The starting design was an 80-residue helical minibinder, modelled with its third and fourth helices lying against RNase P subunit p30 from a Candidatus Woesearchaeota archaeon.

Target sequence: MACDIVLMNKDKEIEDFARKLGFTKVFFKEDIKSLKILQTENYSEKRKVIERKQIKILLNPHLLSVKDSLHYRRSGLDHILCNVMHKNNVAMAFTLNSLNNYIEIGRLMQNILLCRKYKVKVLFFSFAENVYGLKSKSDIESLLQVLGMTPGESKNALEFNSFIN

Starting binder: MAEELVERVKRAVKNSDDKEALYQEFQEELERLEKNAKSSSNSKFYALLRALLRSFLRDGDISREQAIDRIERAYRIFQS

Computed backbone of the complex, before any changes:
Amino acid sequence: MACDIVLMNKDKEIEDFARKLGFTKVFFKEDIKSLKILQTENYSEKRKVIERKQIKILLNPHLLSVKDSLHYRRSGLDHILCNVMHKNNVAMAFTLNSLNNYIEIGRLMQNILLCRKYKVKVLFFSFAENVYGLKSKSDIESLLQVLGMTPGESKNALEFNSFIN
Amino acid sequence: MAEELVERVKRAVKNSDDKEALYQEFQEELERLEKNAKSSSNSKFYALLRALLRSFLRDGDISREQAIDRIERAYRIFQS
């Protein structure tokens, strides 16, 4: 049962429109606080909250202000973080508005491969700010496959209601 | 036109024997298109193409067949 998280106040019309797009559950702006989501560039903070099981979702770790170097890509995840995330059932998630340029997209594609290698769940939210930001389930699944997810991973990335309840 | 560009890119990926030359050929064009795109949707499309080409031509992360398939899918997303 596919779901989405949006940055809008609860609205029946939005729920109905999302259902037509393939989403049977929508989490709204007022729901987000209870979902235990963290976005941070601070490596020590990531390690700490993940090790202490204080979050369920690490959001957009690929969004970094530090530039990549010639010899390595700083993607926001590493094998140490991924191992702890897997152990403590913490997912990586990313949003549609985190795909702004080829550097961010490249980092994300690397993180998708890393999460697969270390068995970290990968989730996707639209974080739509208005009705025009909503995308169909099938369009999202196709986009996730462009980014390197398998068909199964793409489906599972949208089926997170039981994970976050 | 995005259709003509996509066909050029797919043909080059399919027939390429010099990945570095191919990468240099398209990098400048796609960077310009990404920066000058009139919509967020087009900007994201060009950024996706740049990332896919880097993954195939420089990083070696995906196969020729995967690159062609993903380029085609990216095009279909932005045409629908």

On helix 3, the binder's A47, L48, R50 and A51 covered the target's N101, Y102, I105 and V146. On helix 4, R70 and R73 rested against target V146, and I77 against target S142 and L143. The target has an R73 of its own, which formed a salt bridge with binder D59 and lay near the like charge of binder R54. Every swap below was made in the binder. All structures and changes in binding were computed from predicted interfaces, and none was measured.

The first step was K44Q, on helix 3, and computed binding went up. The lysine had only grazed the target's L96, L99 and N100, whereas the glutamine hydrogen-bonded to the backbone of L96. A neutral amide probably suited this exposed backbone better than a long, charged side chain. Binder L52 and R70 also made new contacts with target V146, while the D59 salt bridge disappeared. This became the best design so far.

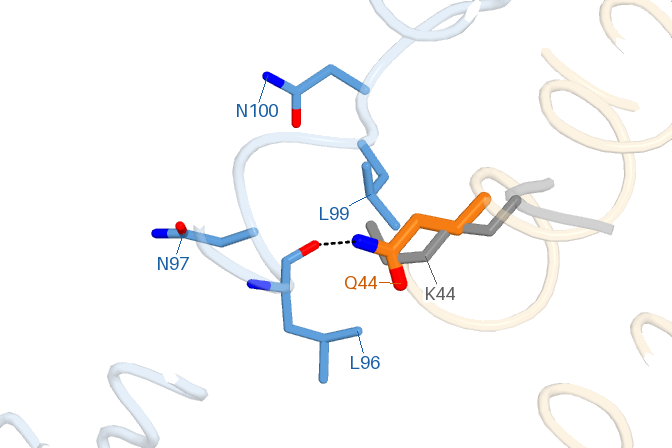
K44Q beside target L96, N97, L99 and N100, with the old side chain in gray, the new one in orange and target residues in blue. These views use one predicted model apiece and draw its polar contacts as dashes; the text follows the consensus of the predictions, so the two can differ.

A47W, one turn along the same helix, brought a large predicted loss. The alanine had sat against target N101, and the tryptophan spread across L99 and N100 as well. Meanwhile binder L48 lost touch with target V146, and A74 met it. The bulky ring may have disturbed the seating of a helix that needed to lie close to the target. Alanine was kept.

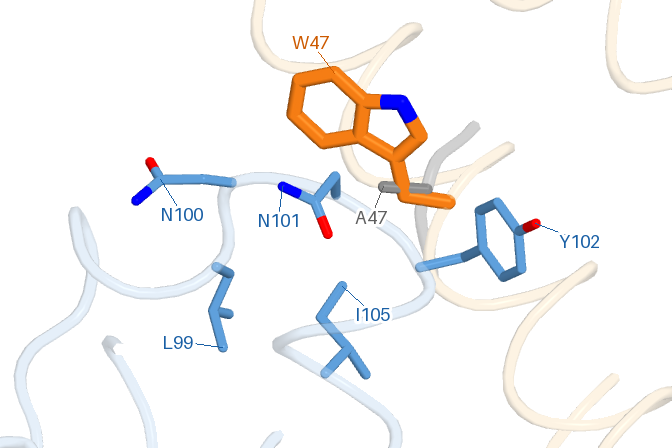
A47W with target L99, N100, N101, Y102 and I105.

With R76N, on helix 4, the prediction hardly moved. Neither side chain held a lasting contact with the target, so the arginine's charge seemed to contribute little, and the swap was not adopted.

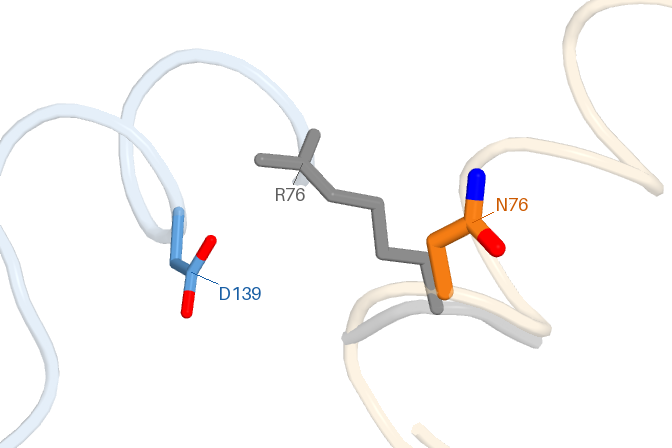
R76N with target D139.

The next step, R50K/A51I/F78W, came out far behind in the prediction. Binder R50 had lain against target Y102, A51 against Y102 and I105, and F78 against L143. The variant could not be placed reliably on the target, so its contacts were unknown. Larger side chains at 51 and 78 could have crowded the interface, but no single swap could be blamed, and all were dropped.

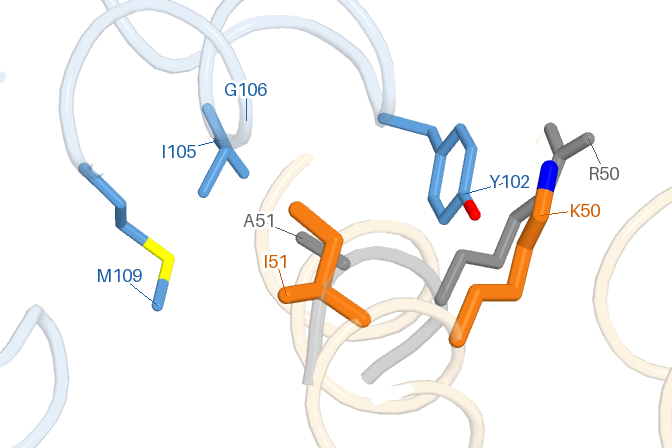
A51I and R50K with target Y102, I105, G106 and M109.

Q44E/R50S/I77V was expected to reduce affinity sharply. Glutamate at 44 lost the hydrogen bond to target L96, plausibly because a carboxylate cannot donate one to a backbone carbonyl. Serine at 50 still touched Y102, but the shorter valine at 77 kept only S142 and let go of L143. Binder R73 also lost a hydrogen bond to target Q145. A new bond from binder E31 to Y102 and the return of the D59 salt bridge did not rescue the set, which was discarded.

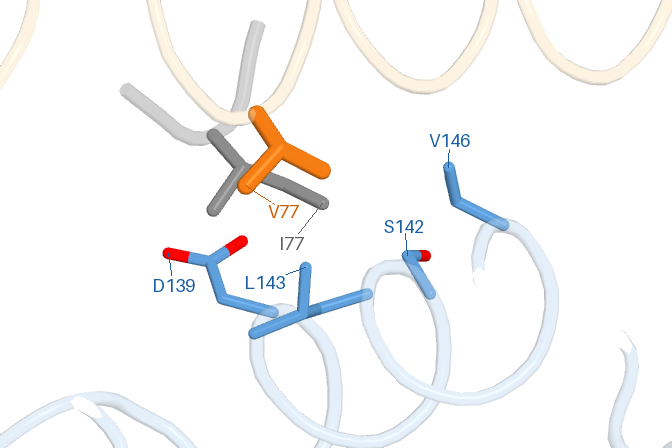
I77V with target D139, S142, L143 and V146.

D61R, in the loop between helices 3 and 4, left computed binding about level. The arginine reached target L113, where the aspartate had made no regular contact. This peripheral touch apparently added little, and D61 stayed.

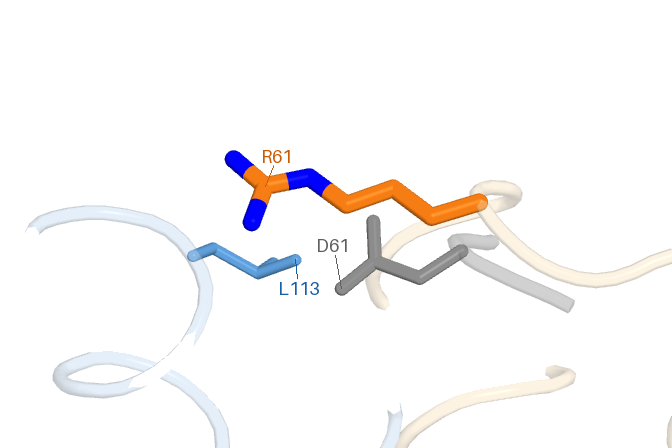
D61R with target L113.

R73I, on helix 4, was far inferior by the score. The binder's arginine had hydrogen-bonded to target Q145 and lain against V146, while the isoleucine met D139 and S142 instead. The binder appeared to shift: L48 and R70 lost contacts with target V146, A51 left I105, and E34 and S43 found new backbone bonds at Y102 and N100. Arginine's long stem and polar tip probably served this mixed surface in a way that a short, branched hydrocarbon could not. It was retained.

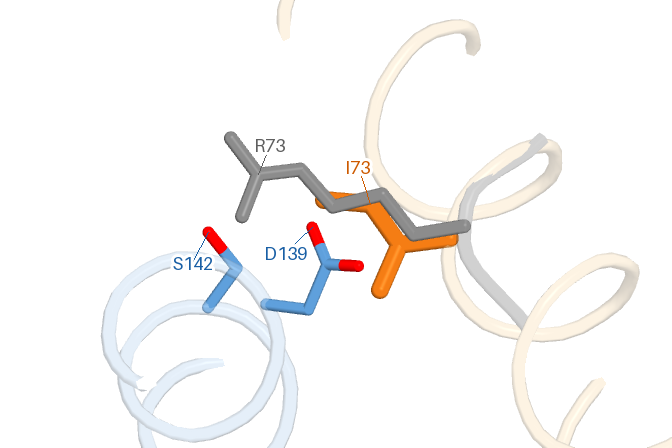
R73I with target D139 and S142, the earlier binder superimposed on the new pose.

L48K/R70K/F78L sent computed binding steeply down. Binder L48 had contacted target I105 and V146, R70 had touched V146 and bonded to its backbone, and F78 had contacted L143. No trustworthy pose emerged for the variant. Placing a lysine's charge among hydrophobic residues at 48 was a plausible cause, though the other two swaps may have contributed. None was kept.

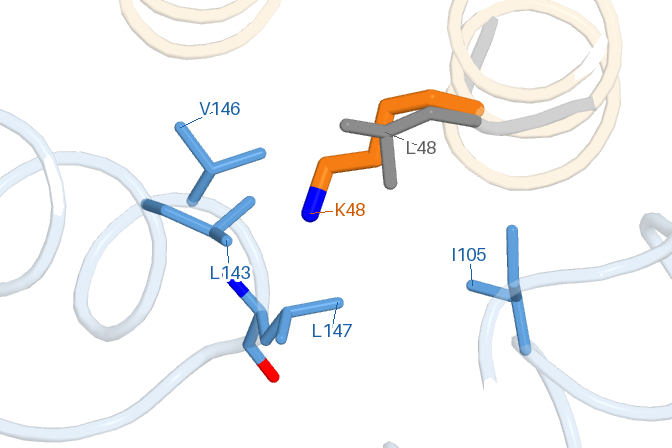
L48K with target I105, L143, V146 and L147, the variant superimposed on the earlier design's pose.

L48I produced neither a clear predicted gain nor a loss. The isoleucine only brushed target I105, L143 and V146, and the bond from binder R73 to Q145 lapsed. The position seemed to tolerate a looser fit from another hydrophobic residue of the same size. Leucine stayed.

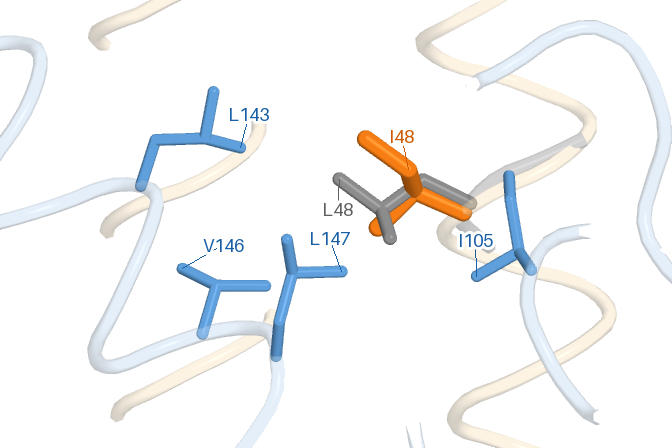
L48I with target I105, L143, V146 and L147.

R50K, on its own, finished about even in the prediction and was not taken up. Lysine lay against target Y102 as arginine had, and binder R70 lost its backbone bond to V146 at no evident cost. This suggested that the earlier loss with R50K/A51I/F78W owed more to one or both of the bulkier swaps.

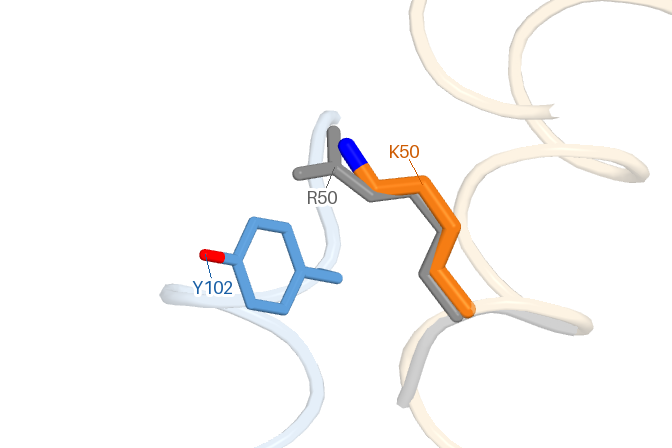
R50K with target Y102.

Y23F/S40K/R70Q came out ahead in the prediction. Lysine at 40, on helix 3, hydrogen-bonded to target N100, which the serine had not reached. Phenylalanine at 23, on helix 2, gave up the tyrosine's faint contact with Y102, and glutamine at 70 only skimmed V146, without the arginine's backbone bond. The new bond to N100 was the most visible explanation, but it was not tested alone. All three swaps entered the best design so far.

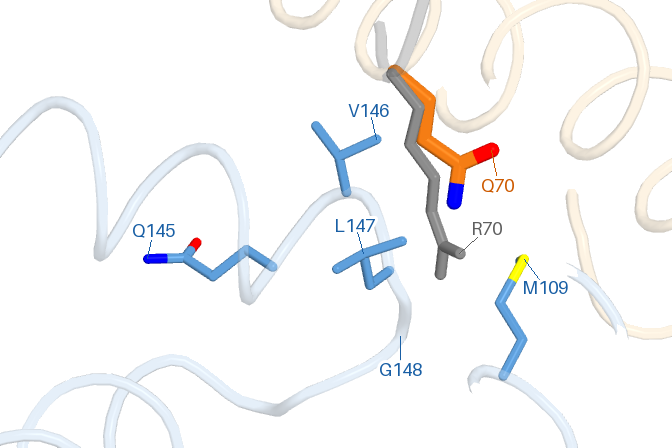
R70Q with target M109, Q145, V146, L147 and G148.

Q27N, on helix 2, made little difference to computed binding. The shorter amide lost a marginal contact with target Y102. Binder F23 and R54 picked up contacts with that tyrosine as A51 lost its own, a reshuffling that may have roughly balanced out. Q27 remained.

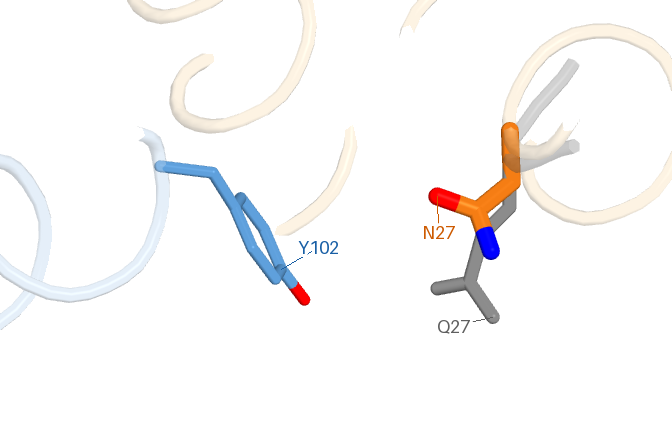
Q27N with target Y102.

R50Q/R58D/Q66I gave a predicted gain and was carried forward. Glutamine at 50 kept the contact with target Y102, while position 58 on helix 3 and position 66 on helix 4 had no persistent target contact before or after. Binder F23 settled against Y102, and I77 reached target K135. Removing two arginines made the binder less positive, which might have helped, but the contacts did not reveal which swap mattered.

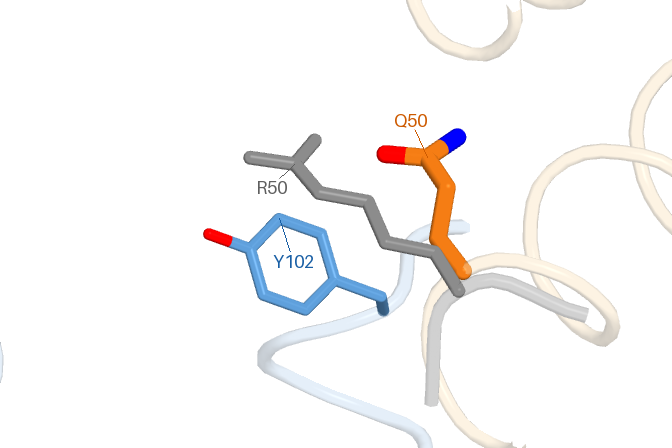
R50Q with target Y102.

After L5I/Q27K/G60P, computed binding stood roughly where it had been. Position 5 on helix 1 and position 60 in the loop remained out of contact, and lysine at 27 grazed target Y102 much as glutamine had. Binder I77 lost its touch on K135, with little apparent consequence. The set was left aside.

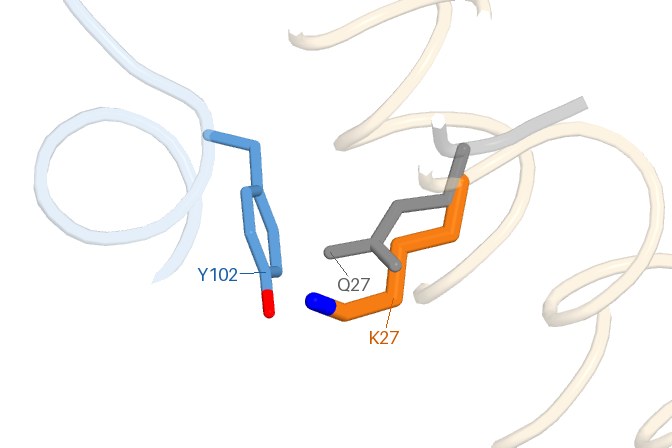
Q27K with target Y102.

Q44L/Q50P/A67M led to a heavy predicted loss. Binder Q44 had by then been hydrogen-bonding to the backbone of both L96 and L99 on the target, and leucine could only lean against L99. Proline at 50 still touched Y102 but probably strained helix 3, since it lacks the backbone NH that a helix uses. Position 67 made no contact either way. On helix 4, R73 lost a bond to target S142 and I77 left K135. The causes could not be separated, and the swaps were dropped.

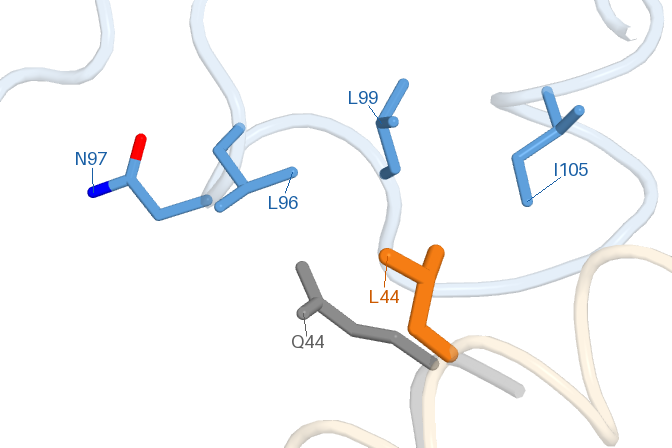
Q44L with target L96, N97, L99 and I105.

A74V, on helix 4, was expected to enhance affinity. The alanine had made no consistent contact, whereas the valine reached target V146. Binder L48 traded V146 for L143, and I77 added D139. Two extra methyl groups seemed to fill a small gap beside the hydrophobic patch without prying the helices away. The variant became the best design so far.

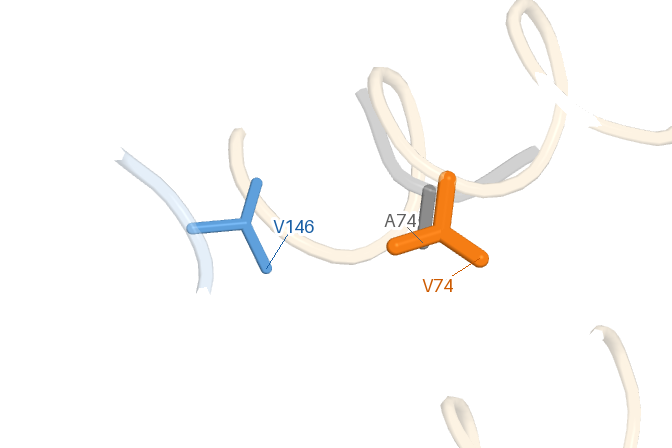
A74V with target V146.

L5I/E34R/Q79L was about equal by the score. On helix 2, E34 had only skirted target N100 and N101, while arginine bonded to the N100 backbone and lay against N101. Positions 5 and 79 stayed clear of the target, and binder F78 gained a contact with L96. The added contacts did not translate into a predicted benefit, and the set was not kept.

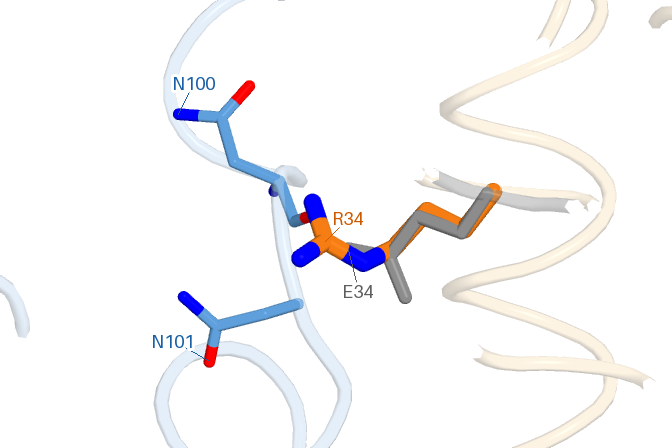
E34R with target N100 and N101.

S63T left expected affinity essentially unchanged. Neither small hydroxyl side chain engaged the target from this loop position, and serine was retained.

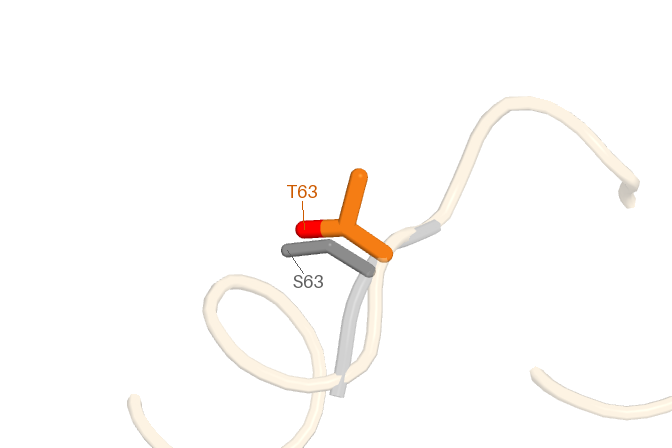
S63T, with no target residue near enough to be drawn.

The best design overall combined K44Q, Y23F/S40K/R70Q, R50Q/R58D/Q66I and A74V. It came out far ahead of the starting design in the prediction, with a confidently modelled interface.

Final binder: MAEELVERVKRAVKNSDDKEALFQEFQEELERLEKNAKSKSNSQFYALLQALLRSFLDDGDISREIAIDQIERVYRIFQS

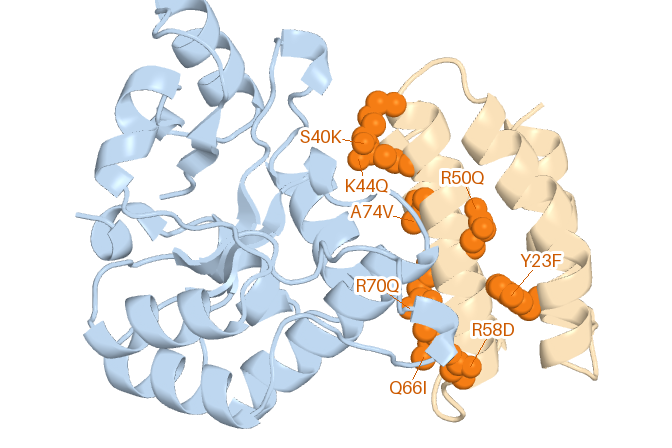
The whole final complex, with the target in pale blue, the binder in pale orange and side chains that differ from the start as orange spheres.

For this target, the predictions favored a close hydrophobic fit over I105, L143 and V146. The binder supplied it with leucine at 48, where isoleucine was tolerated, alanine at 51, leucine at 52, valine at 74, isoleucine at 77 and phenylalanine at 78. Of these, the valine had the clearest support as an improvement, having been introduced alone.

Around that patch, the predictions favored polar side chains able to donate hydrogen bonds: glutamine at 44 for the backbone of target L96 and L99, arginine at 73 for S142 and Q145, and, less certainly, lysine at 40 for N100. Target Y102 was covered by binder F23, Q50, A51 and R54, with position 50 accepting arginine, lysine or glutamine.

The clearest things to avoid were tryptophan in place of the small alanine at 47 and isoleucine at 73, each a large predicted loss by itself. Glutamate or leucine at 44, lysine at 48, proline at 50, isoleucine at 51, valine at 77 and replacements for F78 were also suspect, though each appeared only alongside other swaps. Extra contacts at the rim, from positions 34 and 61, brought no clear predicted gain.